# Changing a minibinder, residue by residue

The target is a zinc/iron-chelating domain-containing protein from Nitrospirota.

Target sequence: MTTKSKFYEKGLRFTCQGSGKCCATRDKYAYVYASFNDRKRIAVLLGMSEQAFRARFTKKSDGRYHLHDGGRDCPFFREQRCTVYAARPRQCRTWPFWPENMEANVWEKEVLSYCPGAGTGRLYKAEEIEEILKRGGEVT

Starting binder: GLRERARPLYEDEFLRRVYRAYRADPDDAESDVFVALPRAGFSAEAAGRIAEEVIRRFARSPPRSEEEAIDILRALLRELIRQQ

Predicted structure:
């Protein structure tokens, strides 16, 4: 008897190349959600209170706060880069290791073909990927 | 200086808070470390690297007790802050 292994059993490579594709408003992403901790971290980076950040940069939809982009690029995407990268929301921080991307076909079609940082760079071992998925799943 | 402003980061009360947050939600622990470092005068980039490394260290080899976690966290923070 054999245990069915994940397609990422030997790990997956990724290093962000700063392409900015995930920061652009597009059909692939509905909202960038920003938890209380996400908002708190960004607010510290911007030198403002969480309350002021929330009022200025977010809207609430379906009980969750998300960045308000007015149907355009992310408000923090400027000059081909994220201006709040060190404090980017968990959703952005965990890309491409999202549960919906953890099928071989999806990985190939939605990640490798889309993100120039995927398939190269740092090797994330299977157990590291599982931990990232665990943290992301707990929030969503 | 920076080292004087970083002293609260080594105190038991803060370290216990980080570990207890890690047990409940690692994102809370990461946030606690991240927001504390700019107040001590570190750049947001350094704060991000340090906070991420704390979470990575705990994930790699989870502490077995609160006392062990505090010792690990203090040593790790001292080393990472010293490198800045």
């Amino acid at each position: 008897m054999t245990t069915k292994s994940k397609f990422y059993e030997k790990g997956l490579r990724f290093t962000c190349q700063g392409s900015g594709k995930c920061c652009a408003t597009r059909d692939k992403y509905a909202y960038v959600y920003a938890s209380f901790n996400d908002r708190k971290r960004i607010a510290v980076l911007l030198g403002m209170s969480e309350q002021a950040f929330r009022a200025r940069f977010t809207k609430k939809s379906d009980g969750r706060y998300h960045l308000h982009d007015g149907g355009r690029d992310c408000p923090f995407f400027r000059e081909q880069r994220c201006t709040v990268y060190a404090a980017r929301p968990r959703q952005c921080r965990t890309w491409p290791f999202w549960p919906e991307n953890m099928e071989a076909n999806v990985w190939e079609k939605e990640v490798l073909s889309y993100c120039p940082g995927a398939g190269t760079g740092r090797l994330y071992k299977a157990e590291e990927i599982e931990e990232i998925l665990k943290r992301g799943g707990e929030v969503t | 200086g920076l080292r004087e402003r970083a002293r609260p980061l080594y105190e038991d009360e803060f370290l216990r808070r980080v570990y207890r947050a890690y047990r409940a939600d690692p994102d809370d622990a990461e946030s606690d470390v991240f927001v504390a470092l700019p107040r001590a005068g570190f750049s947001a980039e350094a704060a991000g690297r340090i906070a991420e490394e704390v979470i990575r260290r705990f994930a790699r080899s989870p502490p077995r007790s609160e006392e062990e976690a505090i010792d690990i966290l203090r040593a790790l923070l001292r080393e990472l802050i010293r490198q800045q």

All structures and binding outcomes here are computed predictions, and none comes from an experiment.

## Step 1

Q: The starting binder is our first template. Its S31, in helix 3, rests against target N37. What does the replacement S31Q do?

A: Predicted affinity is far lower. No reliable bound arrangement emerges, perhaps because glutamine is too long for this spot.

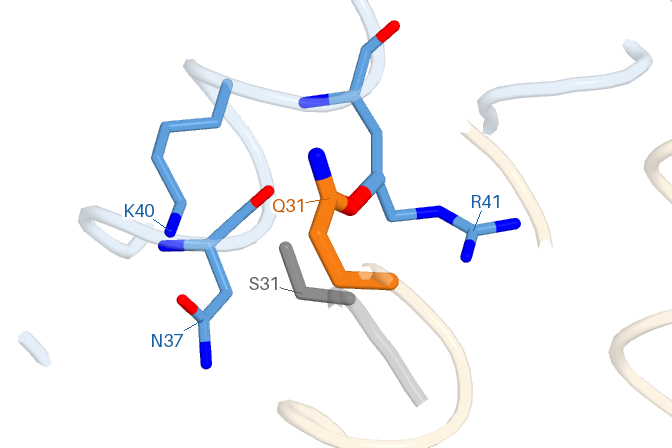
S31Q, with the old side chain in gray, the new in orange, and target N37, K40 and R41 in blue. These views use one predicted model apiece and draw its polar contacts as dashes; a bond that most other predictions lack is treated as absent in the text.

## Step 2

Q: Binder loop residue D25 has no lasting target contact, and E45 in helix 4 grazes target A86. How does D25Y with E45V fare?

A: The calculation disfavors the pair. The binder's placement becomes uncertain, and the sparse original contacts do not explain why.

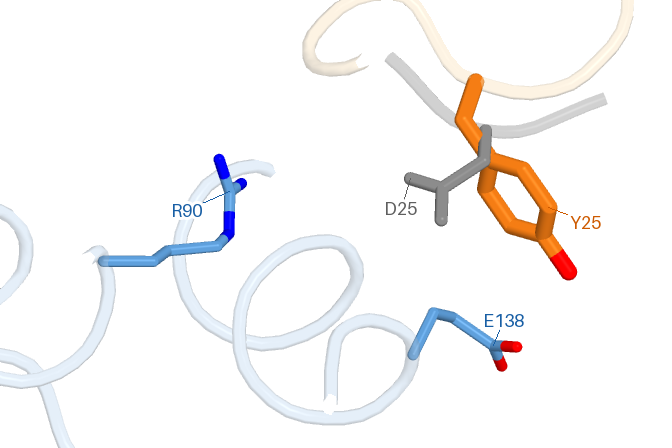
D25Y, shown with target R90 and E138.

## Step 3

Q: Binder P38 in helix 3 lies against target V44, and binder A44 in helix 4 against target L45. What follows from P38E and A44D?

A: They are predicted to be very damaging, leaving no convincing complex. Carboxylates probably shed water at too high a cost beside these hydrocarbon side chains, though either replacement could be responsible.

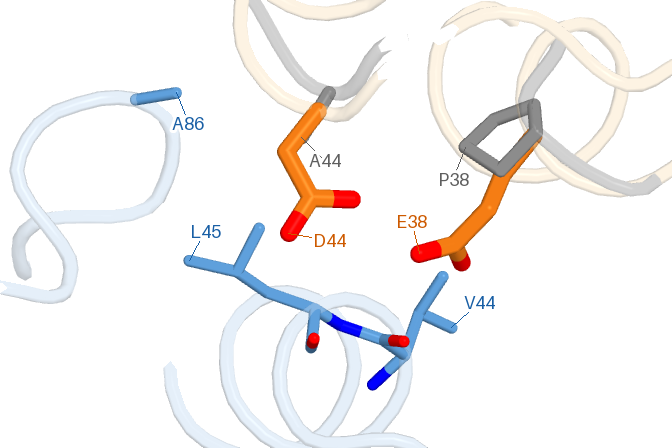
A44D and P38E, overlaid on the earlier design's pose, with target V44, L45 and A86.

## Step 4

Q: Binder D28 in helix 3 hydrogen-bonds to target N37, while I55 in helix 4 brushes target R135. What about D28S with I55E?

A: The pair is strongly disfavored by the calculation, and no dependable pose is found. Serine may fall short of N37, or losing isoleucine may unsettle the binder's own packing.

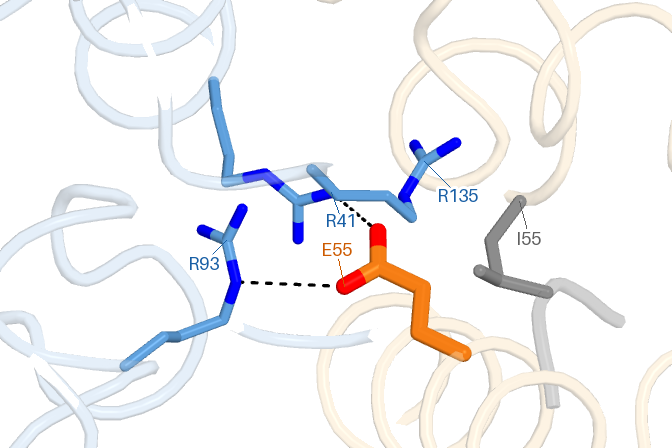
I55E, shown with target R41, R93 and R135.

## Step 5

Q: Binder A44 presses its methyl group against target L45. What happens when A44G removes it?

A: Predicted affinity is far higher, and this becomes the template. G44 only skims target L45 and A86, but binder F34 in helix 3 now packs against both. The missing methyl plausibly lets the ring settle closer.

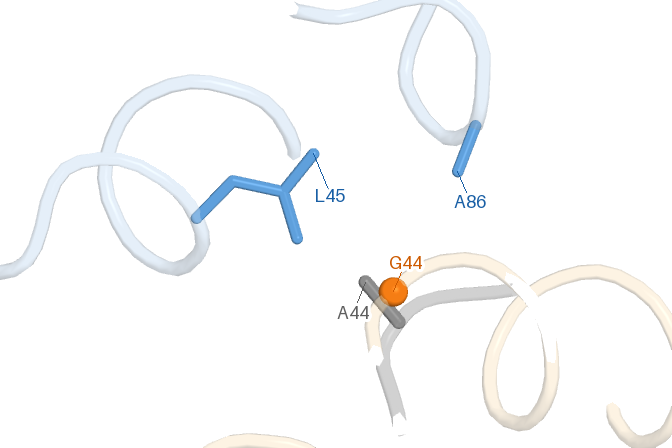
A44G, shown with target L45 and A86.

## Step 6

Q: Binder S31 meets target N37, while A59 in helix 4 has no stable partner in this template. How do S31T and A59L compare?

A: The calculation favors them, and both join the template. T31 packs against target N37, K40 and R41 and hydrogen-bonds to R41. L59 just reaches target E131, and binder D27 stops packing against N37. Threonine's added methyl and retained hydroxyl may supply the gain, but neither replacement is tested alone.

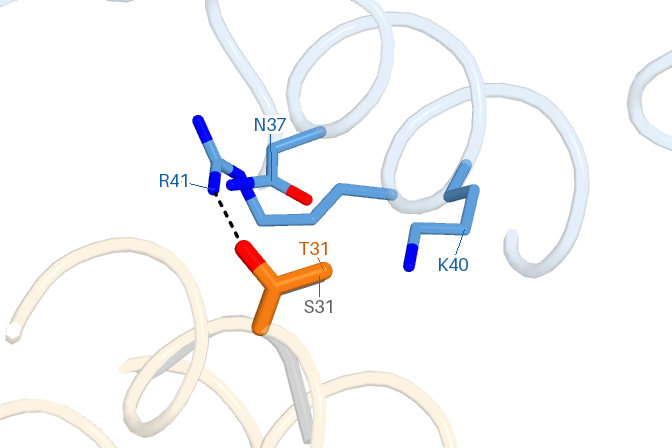
S31T, shown with target N37, K40 and R41.

## Step 7

Q: Binder P38 contacts target V44, and G48 in helix 4 makes no consistent contact. What if P38V and G48V put valine at both?

A: This is predicted to be advantageous, so the template takes both. V38 spans target V44 and L45, V48 meets target A86, and binder E52 gains a salt bridge to target R93. Wider hydrophobic coverage is a likely reason, with each valine's share unknown.

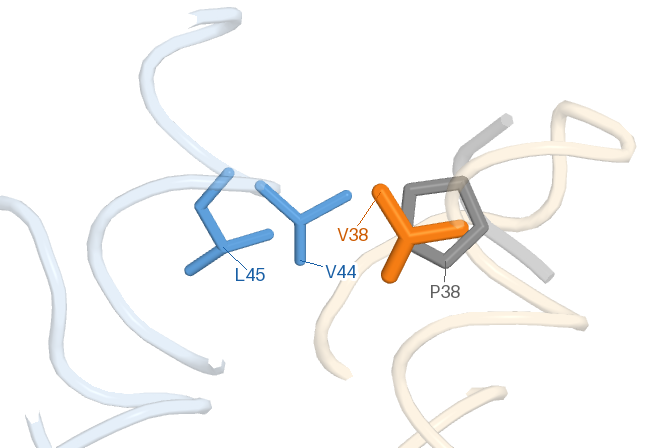
P38V, shown with target V44 and L45.

## Step 8

Q: Binder F34 nestles among target R41, V44, L45, A86 and A87, while G44 lightly touches L45 and A86. What comes of F34L with G44E?

A: Predicted affinity is much lower. L34 keeps only target R41 and V44, and E44 lies against target L45. Binder T31 trades packing for a hydrogen bond at target N37, and binder R39 leaves target V44. Both the lost ring and a charge beside leucine may contribute.

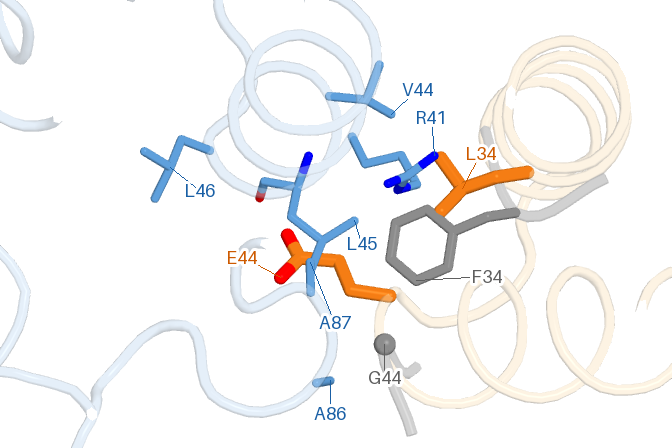
F34L and G44E, shown with target R41, V44, L45, L46, A86 and A87.

## Step 9

Q: Binder R39 in helix 3 leans on target V44, and G44 skims target L45 and A86. How does R39L with G44F fare?

A: The calculation strongly disfavors it. F44 contacts target V44 and L45, but L39 has no regular partner. Binder F34 loses target A86 and A87, and T31 stops packing against target R41. Bulk at binder position 44 may wedge the surfaces apart.

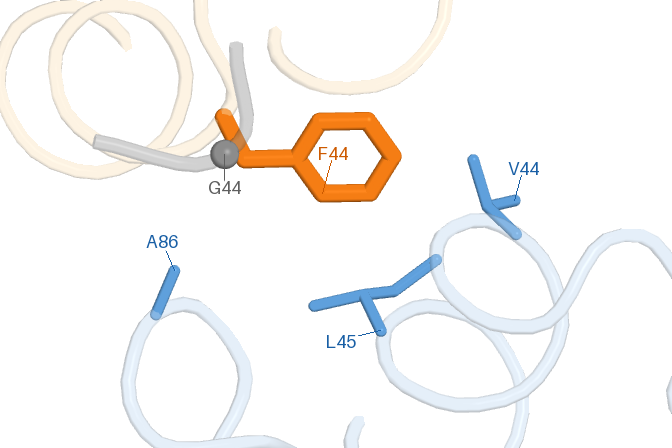
G44F, shown with target V44, L45 and A86.

## Step 10

Q: Binder T31 engages target N37, K40 and R41, and V38 covers target V44 and L45. What do T31Q and V38S do?

A: Together they are predicted to be severely damaging, and the binder cannot be placed reliably. Glutamine may again be too long, as in step 1, and serine offers little to a nonpolar patch.

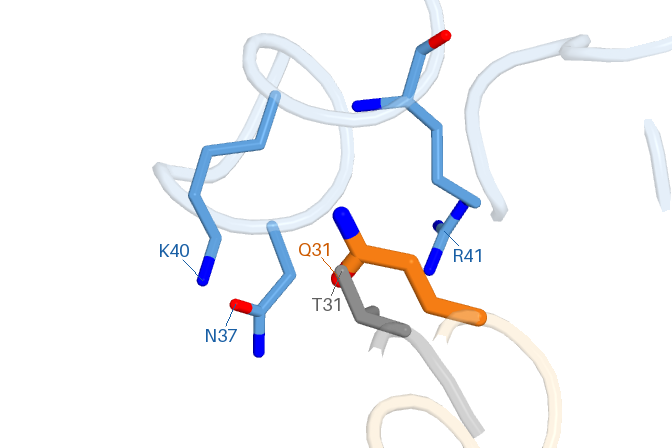
T31Q, shown with target N37, K40 and R41.

## Step 11

Q: Binder D25 lacks a steady partner, while V38 sits on target V44 and L45. What about D25N with V38A?

A: The pair is predicted to be tolerated, with no clear gain, so the template stays. N25 grazes target E138, and A38 retains target V44. The contact between V38 and target L45 seems dispensable.

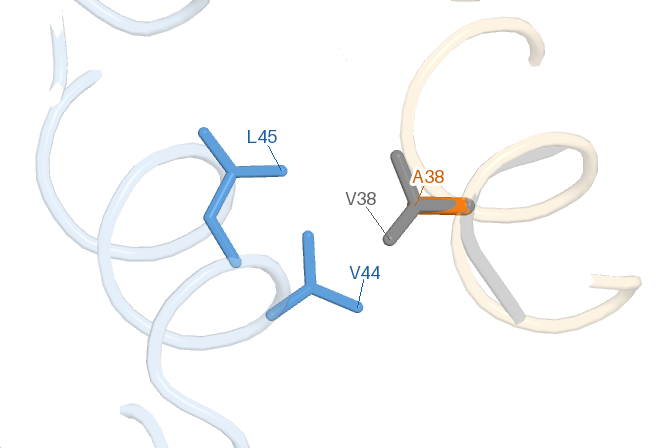
V38A, shown with target V44 and L45.

## Step 12

Q: Binder D28 hydrogen-bonds to target N37, and F34 fills the space among target R41, V44, L45, A86 and A87. What follows from D28L and F34H?

A: Predicted affinity is far lower, with no trustworthy pose. Leucine's side chain cannot hydrogen-bond, and histidine brings polarity to a largely hydrophobic site. Either could explain the loss.

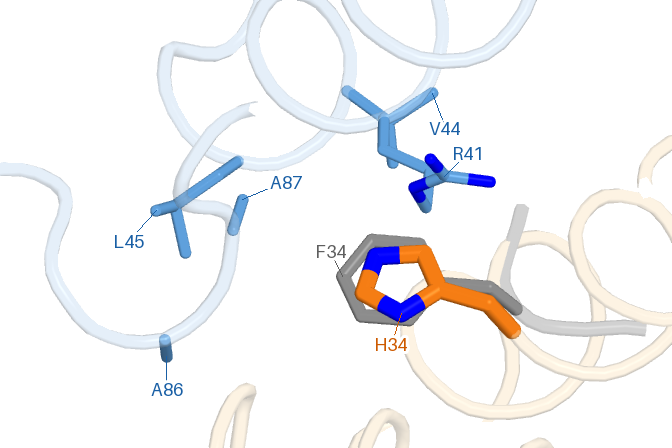
F34H, shown with target R41, V44, L45, A86 and A87.

## Step 13

Q: Binder D32 in helix 3 brushes target K40, and V48 rests on target A86. How do D32S and V48W compare?

A: They are heavily disfavored by the calculation. S32 has no lasting contact, W48 lies against target R93, and binder D28 gains packing against target N37. Binder D27 loses its hydrogen bond to N37 and its salt bridges to target R41 and R90. The large indole may disturb that network.

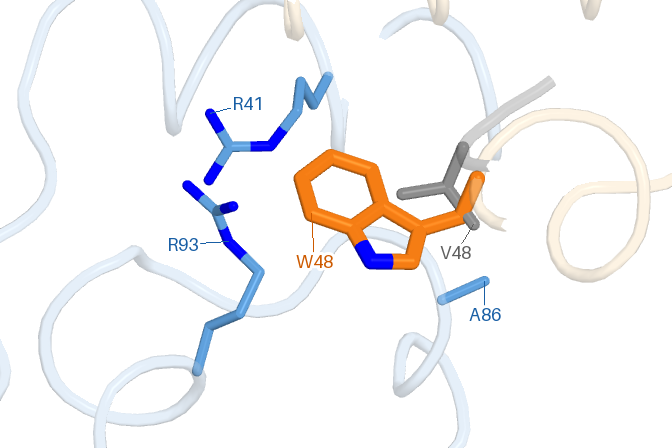
V48W, shown with target R41, A86 and R93.

## Step 14

Q: Binder D25 sits in its loop without a stable target contact. What does D25N do alone?

A: Predicted affinity is essentially unchanged, and the template is kept. N25 only grazes target E138, suggesting that the charge here matters little.

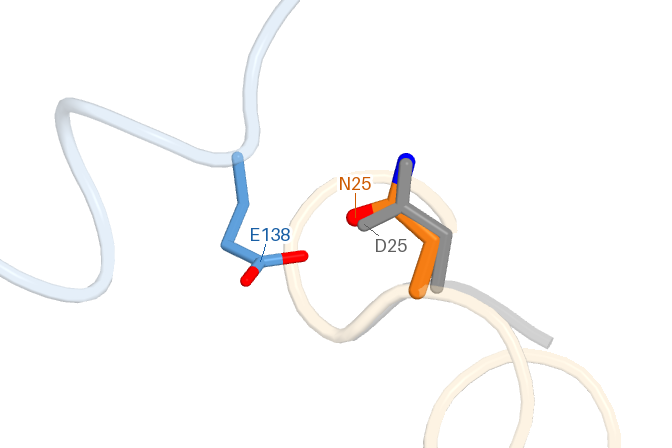
D25N, shown with target E138.

## Step 15

Q: Binder D27 in helix 3 hydrogen-bonds to target N37 and forms salt bridges with target R41 and R90. F34 occupies its site between target R41, V44, L45, A86 and A87. What comes of D27S with F34M?

A: The calculation disfavors this by a wide margin, and the binder shifts. S27 hydrogen-bonds to target N37 and R41 but cannot form salt bridges. M34 contacts target K40, R41 and V44, and binder E30 exchanges its bridges to target R90 and R135 for one to R41. The new contacts apparently cannot repay the lost charge pairs and ring.

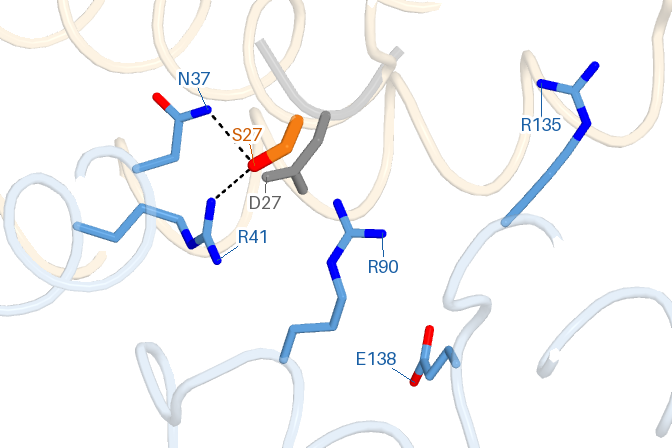
D27S, shown with target N37, R41, R90, R135 and E138.

## Step 16

Q: Binder F34 touches target R41, V44, L45, A86 and A87. What does F34V do by itself?

A: Predicted affinity is much lower. The pose moves, V34 reaches only target R41 and V44, binder V35 and R39 leave target V44, and binder D27 approaches the like-charged target D38. Hydrophobicity alone seems insufficient without the ring's reach.

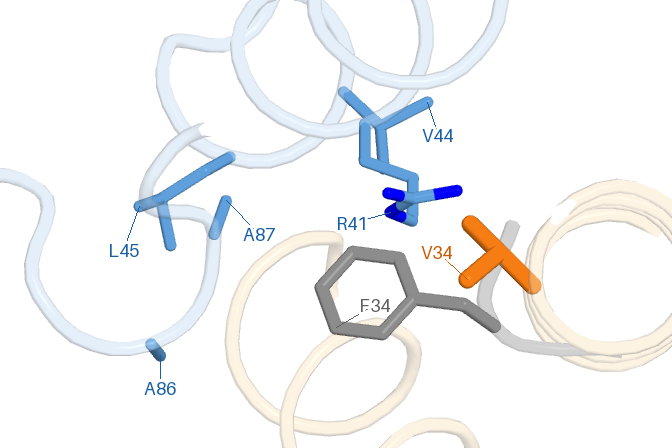
F34V, shown with target R41, V44, L45, A86 and A87.

## What this target wants

The best design is the template from step 7, carrying S31T, P38V, A44G, G48V and A59L. Its modelled interface is confident, and its predicted affinity is far higher than the starting binder's.

Final binder: GLRERARPLYEDEFLRRVYRAYRADPDDAETDVFVALVRAGFSGEAAVRIAEEVIRRFLRSPPRSEEEAIDILRALLRELIRQQ

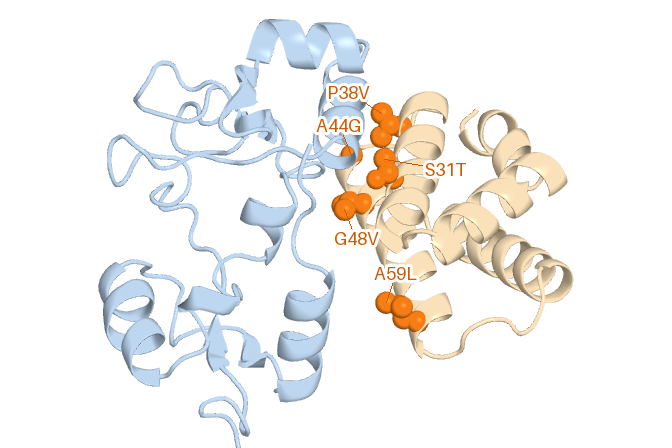
The final complex, with the target in pale blue, the binder in pale orange, and side chains that differ from the start as orange spheres.

The predictions favor an interface carried by binder helix 3, with phenylalanine at 34 reaching across target R41, V44, L45, A86 and A87. Glycine at binder position 44 appears to make room for that fit. Modest nonpolar side chains at binder positions 35, 38 and 48 cover the surrounding patch.

On the polar side, the favored design pairs binder D27, E30 and E52 with the cluster of target R41, R90, R93 and R135. It also hydrogen-bonds through binder D28 and a compact threonine at 31.

In the binder, the calculations argue most directly against glutamine at 31 and valine at 34. Paired replacements also caution, less conclusively, against leucine, histidine or methionine at 34, bulk or charge at 44, polar residues at 38, tryptophan at 48, and removing the aspartates at 27 and 28.